# Engineering a nanobody against 7,8-dihydroneopterin aldolase

The target was 7,8-dihydroneopterin aldolase from Dinghuibacter.

Target sequence: MTIHLENLRFYGYHGLYVHEQKLGAWFELDVSLEWPDPDRPIRHLHETVNYVAVYDLVKARMALPEELLETLAMEMAHLLKDHFPQLSGVGIRVTKINPPLLNFQGTVAVEYRKSF

Starting nanobody, numbered sequentially along the chain: EVQLVESGGGLVQPGGSLRLSCAASGVTGSVVASGWFRQAPGKGREFVATHKRFISVDRTNYADSVKGRFTISRDNAGNSVYLQMNSLRAEDTAVYYCLFVPLGGNPDESDFMYWGQGTQVTVSS

Computed backbone of the complex, before any changes:
Amino acid sequence: MTIHLENLRFYGYHGLYVHEQKLGAWFELDVSLEWPDPDRPIRHLHETVNYVAVYDLVKARMALPEELLETLAMEMAHLLKDHFPQLSGVGIRVTKINPPLLNFQGTVAVEYRKSF
Amino acid sequence: EVQLVESGGGLVQPGGSLRLSCAASGVTGSVVASGWFRQAPGKGREFVATHKRFISVDRTNYADSVKGRFTISRDNAGNSVYLQMNSLRAEDTAVYYCLFVPLGGNPDESDFMYWGQGTQVTVSS
């Protein structure tokens, strides 16, 4: 079973440079969560990964400034595994939209995938 | 229920020091992050310092404006976080809020950020 949370938008202050840390940027987060196939159709919330809890957990991590997007993605994946022990895999893609760097136009993205 | 109580704020002269404390009660599970944010009058809440324990590694991070002047720490039990503020300046005047991020206590939990009510720090001659 895989759940996807796609195109999550957060304003954050992640970056190595001081002006990135002061100005902030928009970030897009894509999350994929994998766990073992159920033997029968899922019918109740406690039988699945609660995506509201997933959203609130990633929101909490996005609120904490980080210098490297790689570190952010890796830590976020482990926080999700710690909270949802049934996960067999986590994928995190963090995209910084229009970084506030001189003459930079576009996005920077980091993708981290971990199996458990 | 998680409750946070800040203390240690007050009035201090420029160049002085204060030590803020934040005590958490009702925490179930592990506190994976704690920190301090501040809000000056008419401004948004800004990051000051965090202490994180992720992937078996303790890490601290500081806003550039406080690096070298402020030190975050927490007790070994992890239910209290402290902010040692040295060489205080007028620009440090704000309400200071502690933040706790507990994990693994309640599987139905869907809010992982807990904020204190705030403690006032005023730096004035």
């Amino acid at each position: 079973m895989t759940i996807h949370l796609e195109n999550l938008r957060f304003y954050g202050y992640h970056g190595l440079y001081v002006h990135e840390q002061k100005l902030g940027a928009w970030f897009e987060l894509d999350v994929s969560l994998e766990w073992p196939d159920p033997d029968r159709p899922i019918r109740h919330l406690h039988e699945t990964v609660n995506y509201v809890a997933v959203y609130d957990l990633v929101k909490a991590r996005m609120a904490l400034p980080e210098e490297l997007l790689e570190t952010l993605a890796m830590e976020m994946a482990h926080l999700l595994k710690d909270h949802f022990p049934q996960l067999s895999g986590v994928g995190i893609r963090v995209t910084k939209i229009n970084p506030p760097l001189l003459n930079f136009q576009g996005t920077v993205a980091v993708e981290y995938r971990k199996s458990f | 229920e998680v409750q946070l109580v800040e203390s240690g704020g007050g009035l201090v002269q420029p160049g002085g020091s204060l030590r803020l404390s934040c005590a958490a009660s009702g925490v179930t599970g592990s506190v994976v992050a704690s920190g301090w944010f501040r809000q000056a009058p008419g401004k948004g809440r800004e990051f000051v310092a965090t202490h994180k324990r992720f992937i078996s590694v303790d890490r601290t991070n500081y806003a550039d404006s406080v690096k070298g002047r402020f030190t975050i720490s927490r007790d070994n039990a992890g239910n209290s976080v402290y902010l040692q503020m040295n060489s205080l300046r007028a620009e440090d005047t704000a309400v200071y809020y502690c933040l706790f991020v507990p994990l693994g206590g309640n599987p139905d939990e869907s809010d992982f950020m807990y904020w204190g009510q705030g403690t006032q720090v005023t730096v004035s001659s």

All structures and binding outcomes here were computed, and none was checked by experiment.

## The charged patch and the helical face

Trial 1, R59M+L103P, seemed to hurt predicted binding badly. Binder R59 had formed salt bridges with target E66 and E75, while binder L103 had rested against target L57, L79 and H83. The variant could not be placed reliably. Losing the charge or putting proline at a hydrophobic contact could each have been responsible.

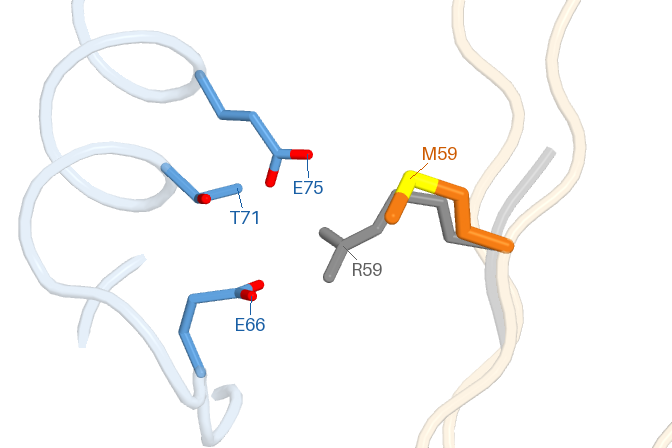
R59M overlaid on the parent's pose, with the old side chain gray, the new one orange and target E66, T71 and E75 blue. Each close-up shows one of several predicted models, with close polar atoms joined by dashes; the text counts only contacts that most of the models share.

Trial 2 modified the binder through N106S+S110G, and its predicted affinity fell sharply. Binder N106 had only grazed target H83, and binder S110 had sat against target A53. No dependable binding arrangement emerged. Glycine may have loosened CDR3 as well as removing a contact, but it was not tested alone.

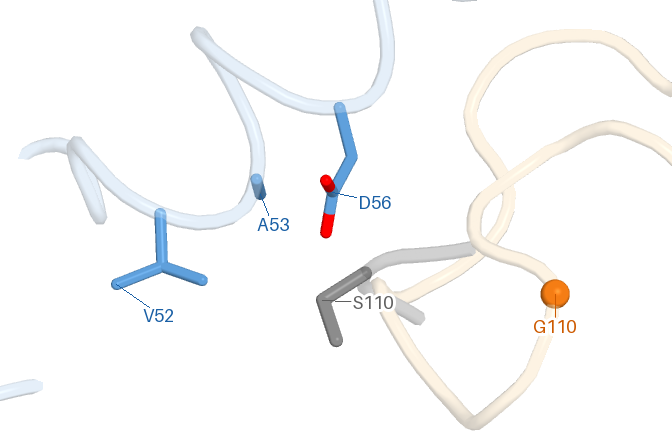
S110G overlaid on the parent's pose, beside target V52, A53 and D56.

Following S110T in trial 3, the target was expected to be bound better than by the parent sequence. Serine had touched target A53, whereas threonine reached V52 as well. Its extra methyl group probably suited this small hydrophobic surface. The change was carried forward.

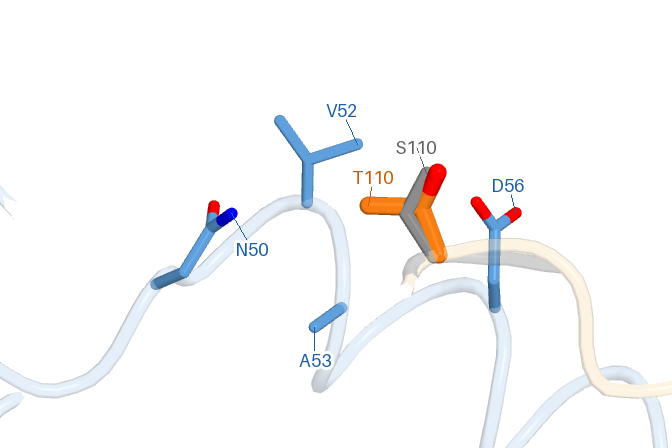
S110T beside target N50, V52, A53 and D56.

Versus the parent sequence, F54S+L103M in trial 4 bound far worse in the prediction. Binder F54 had lain against target E75 and L79, and binder L103 against target L57 and L79. The variant had no trustworthy placement. Both changes altered the nonpolar cover over target L79, a plausible cause of the decline.

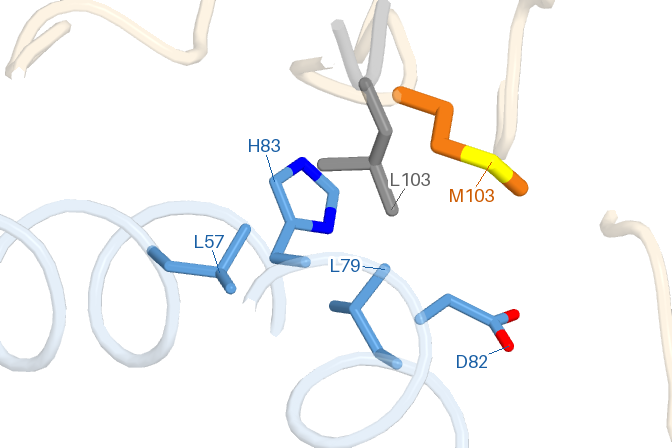
L103M among target L57, L79, D82 and H83.

Trial 5's L99I+T110P variant was predicted to be much the weaker binder. Binder L99 had just brushed target L64, while binder T110 had covered target V52 and A53. Proline might have distorted CDR3, or the branching of isoleucine disturbed the loop's base, but without a reliable complex the cause stayed open.

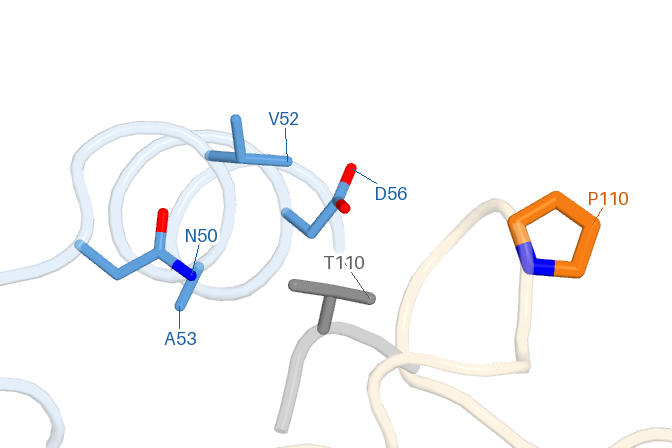
T110P overlaid on the parent's pose, near target N50, V52, A53 and D56.

## Around target H78 to Q86

Trial 6 introduced I55R+P107Q, and the result was an improvement in computed binding. Binder R55 kept isoleucine's contact with target H78 and added a hydrogen bond to it. Where binder P107 had skimmed target H83 and F84, glutamine settled against F84 and hydrogen-bonded to target Q86. Binder F54 also gained contact with target H78. Longer polar side chains apparently suited this partly polar region, and both changes were kept.

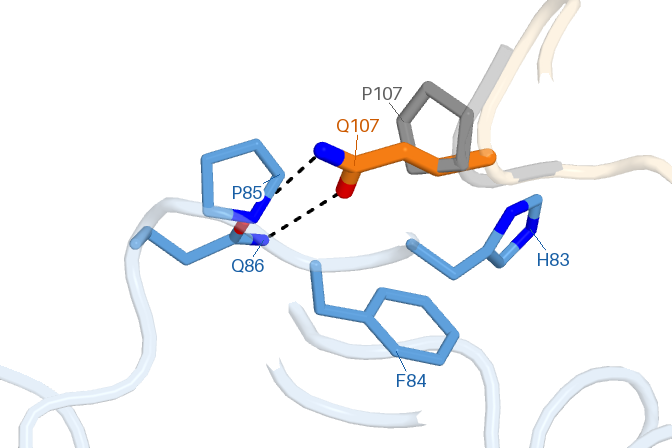
P107Q beside target H83, F84, P85 and Q86.

Trial 7, R55S+M113L, seemed not to matter for predicted binding. Binder S55 gave up the interactions with target H78 and only grazed D82. Binder M113 had leaned on target K59 and A60, whereas leucine scarcely reached A60 and A63. New contacts, from binder N61 to target E66 and binder L99 to target L64, may have compensated. The parent sequence stayed.

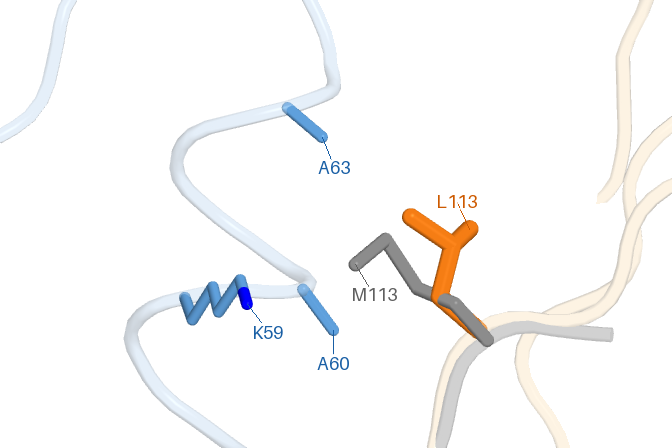
M113L near target K59, A60 and A63.

With F54I+G104P in trial 8, modelled affinity rose. Binder I54 still touched target E75 and L79 but no longer H78, and binder R55 lost its hydrogen bond to that histidine. Binder G104 had hardly met target H83, while P104 made a backbone hydrogen bond to it. Proline may have steadied a useful loop shape, though the two effects were not separated. Both changes entered the parent sequence.

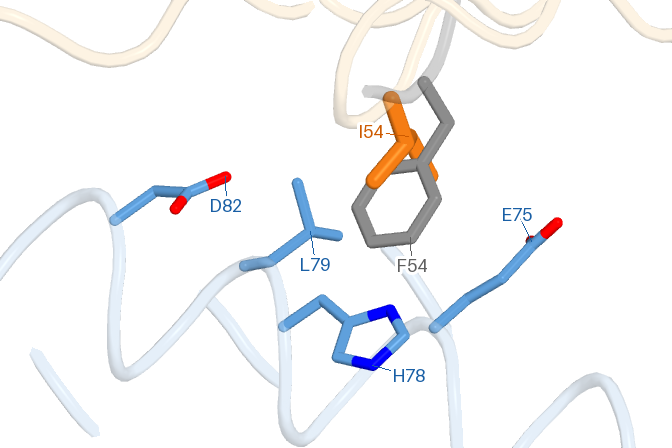
F54I beside target E75, H78, L79 and D82.

## CDR3 and the surface from target L45 to L64

After F112H in trial 9, the target was predicted to be bound far worse than by the parent sequence. Binder F112 had nestled among target A53, D56, L57 and H83, but histidine held no stable contact. Gains elsewhere, including binder V101 against target A60, did not make up for it. In this background, the smaller, more polar ring apparently could not hold the site.

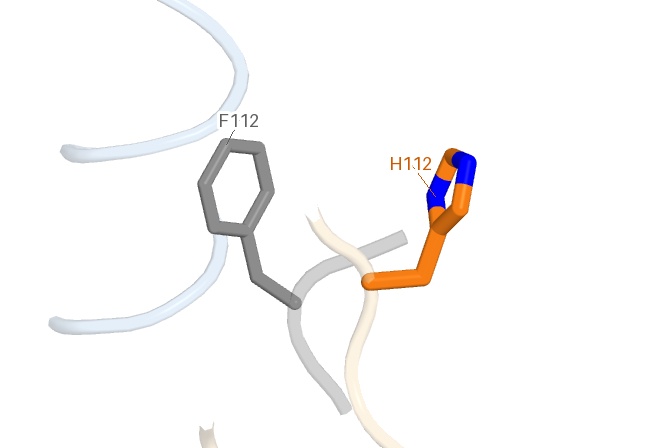
F112H with the parent binder overlaid on the new pose and no target residue close enough to draw.

Versus the parent sequence, V31T+D108N in trial 10 was computed to bind about equally well. Binder position 31 had no lasting target contact with either residue. Binder N108 preserved aspartate's hydrogen bond to target N50 and also touched L45, suggesting that the negative charge was dispensable. Neither change was adopted.

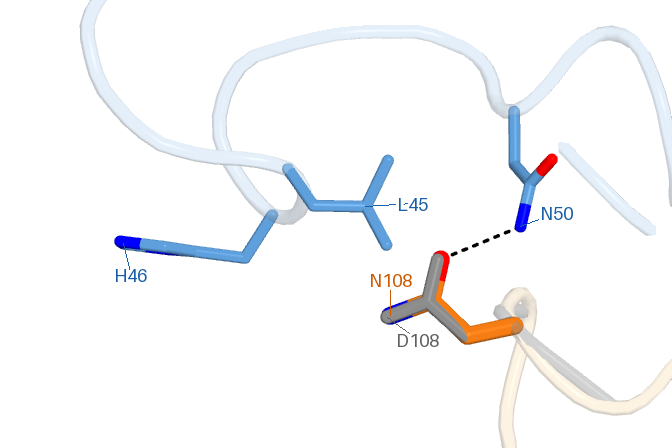
D108N near target L45, H46 and N50.

The F112W variant of trial 11 was, by prediction, a far weaker binder than the parent sequence. Tryptophan retained target D56, L57 and H83 but lost A53, and binder L103 came away from target L57. The larger ring probably fitted poorly and disturbed its neighbour's packing.

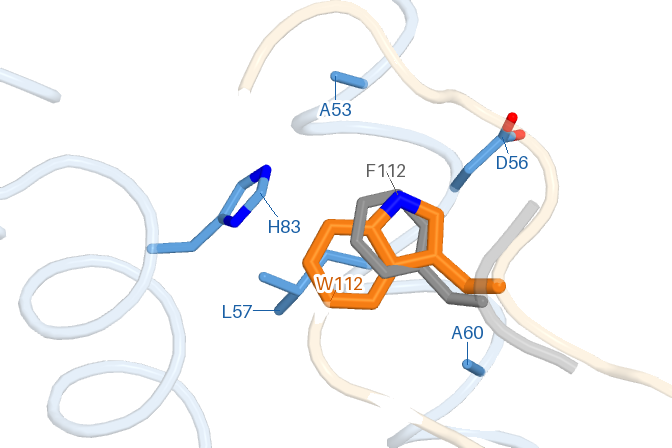
F112W among target A53, D56, L57, A60 and H83.

Introducing V101L+D111Q in trial 12 brought an improvement in predicted binding. Binder V101 had only just reached target A60, and the longer leucine packed against it. Binder position 111 made no persistent contact before or after. Binder T50 and L99 also gained target L64, and binder K52 packed against target E75, although binder M113 lost target A63. Fuller hydrophobic packing was a likely explanation, but an indirect contribution from D111Q remained possible. Both changes were carried forward.

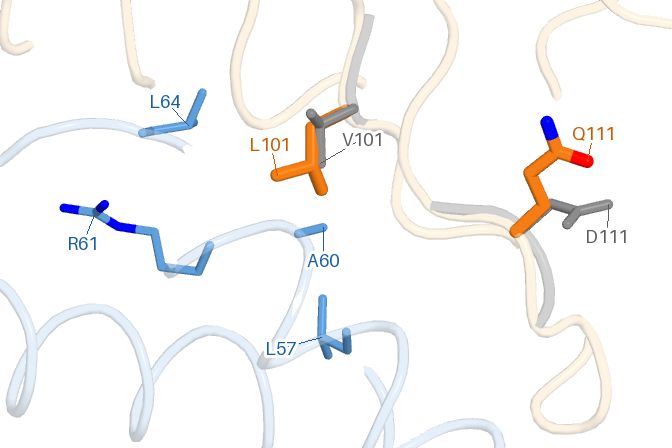
V101L+D111Q with target L57, A60, R61 and L64.

Trial 13, V31T+F112H, appeared to hurt modelled binding. Binder position 31 again made no steady contact. This time binder H112 stayed against target A53, D56 and L57, hydrogen-bonding to D56, H83 and the L57 backbone. However, binder T50 lost target L64, and binder K67 lost its salt bridge with target E67, which may have outweighed the new bonds.

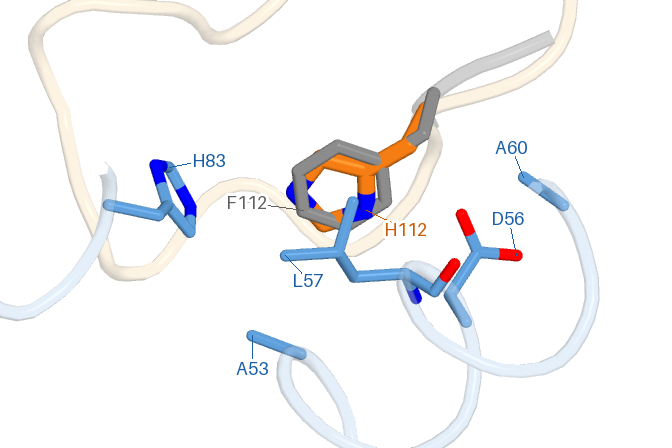
F112H among target A53, D56, L57, A60 and H83.

Trial 14 changed the binder through F112H alone, and predicted affinity held about steady. Histidine kept phenylalanine's packing with target A53, D56 and L57 and hydrogen-bonded to D56 and H83, while binder T110 lost target A53. The same change had been very costly in trial 9, so V101L+D111Q apparently made it tolerable. The comparison with trial 13 pointed to a cost of V31T in that combination, which its own contacts did not explain.

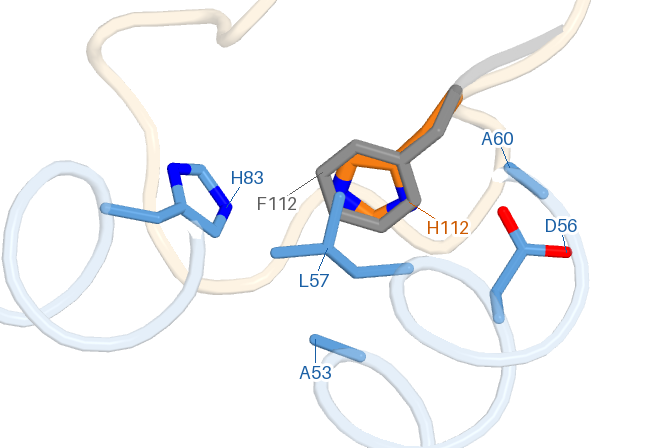
F112H beside target A53, D56, L57, A60 and H83.

Following G105T+F112H in trial 15, the target was expected to be bound about as well as by the parent sequence. Neither residue at binder position 105 engaged the target consistently. Binder H112 again hydrogen-bonded to target D56 and H83, and binder T110 again lost target A53. The bonds perhaps only repaid the cost of burying a polar ring. Neither this variant nor the preceding one was kept.

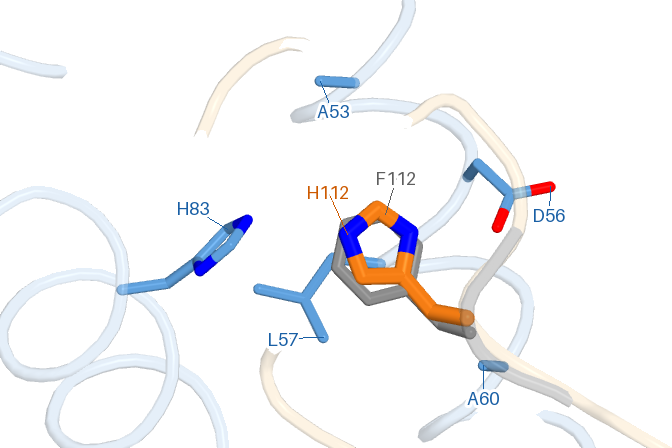
F112H with target A53, D56, L57, A60 and H83.

Versus the parent sequence, D108N+E109A in trial 16 bound about equally well in the prediction. Binder N108 kept the hydrogen bond to target N50 and added L45. Binder E109 had only brushed target A53 and H83, and alanine brushed A53 alone, while binder T110 lost its packing there. Neither negative charge seemed necessary, but the changes were not retained.

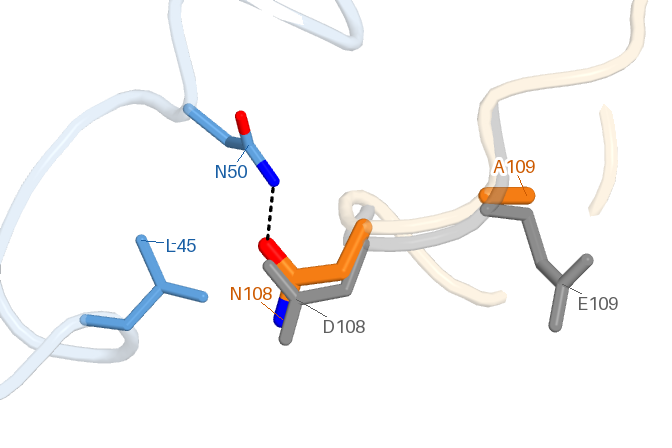
D108N+E109A near target L45 and N50.

## The whole interface

The best design came from trial 12 and carried F54I+I55R+V101L+G104P+P107Q+S110T+D111Q. It was predicted to bind far better than the starting nanobody, with a confidently modelled interface.

Final sequence: EVQLVESGGGLVQPGGSLRLSCAASGVTGSVVASGWFRQAPGKGREFVATHKRIRSVDRTNYADSVKGRFTISRDNAGNSVYLQMNSLRAEDTAVYYCLFLPLPGNQDETQFMYWGQGTQVTVSS

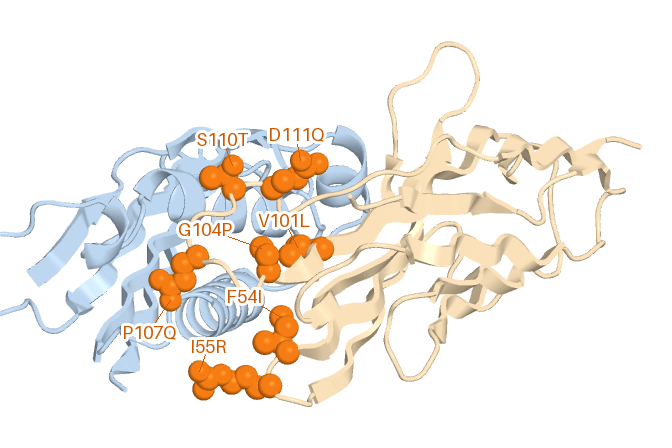
The final complex, with the target pale blue, the binder pale orange and side chains that differ from the start as orange spheres.

The predictions favored a hydrophobic centre: binder L99, L101, L103 and F112 over target A53, L57, A60, L64 and H83, with binder I54 on target L79 and a small, methyl-bearing T110 on target V52 and A53. Beside it, positive binder K52 and R59 paired with target E66 and E75, and binder R55 with target D82. Hydrogen bonds completed the surface, from the binder's P104 backbone to target H83, binder Q107 to target H83 and Q86, and aspartate or asparagine at binder position 108 to target N50.

At binder position 112, the predictions favored phenylalanine, since tryptophan fared far worse and histidine at best matched it, depending on the surrounding sequence. They also argued against variants that removed the charge of binder R59, replaced L103, shrank position 54 to serine, or put glycine or proline at 110, although each of those warnings came from a pair of changes.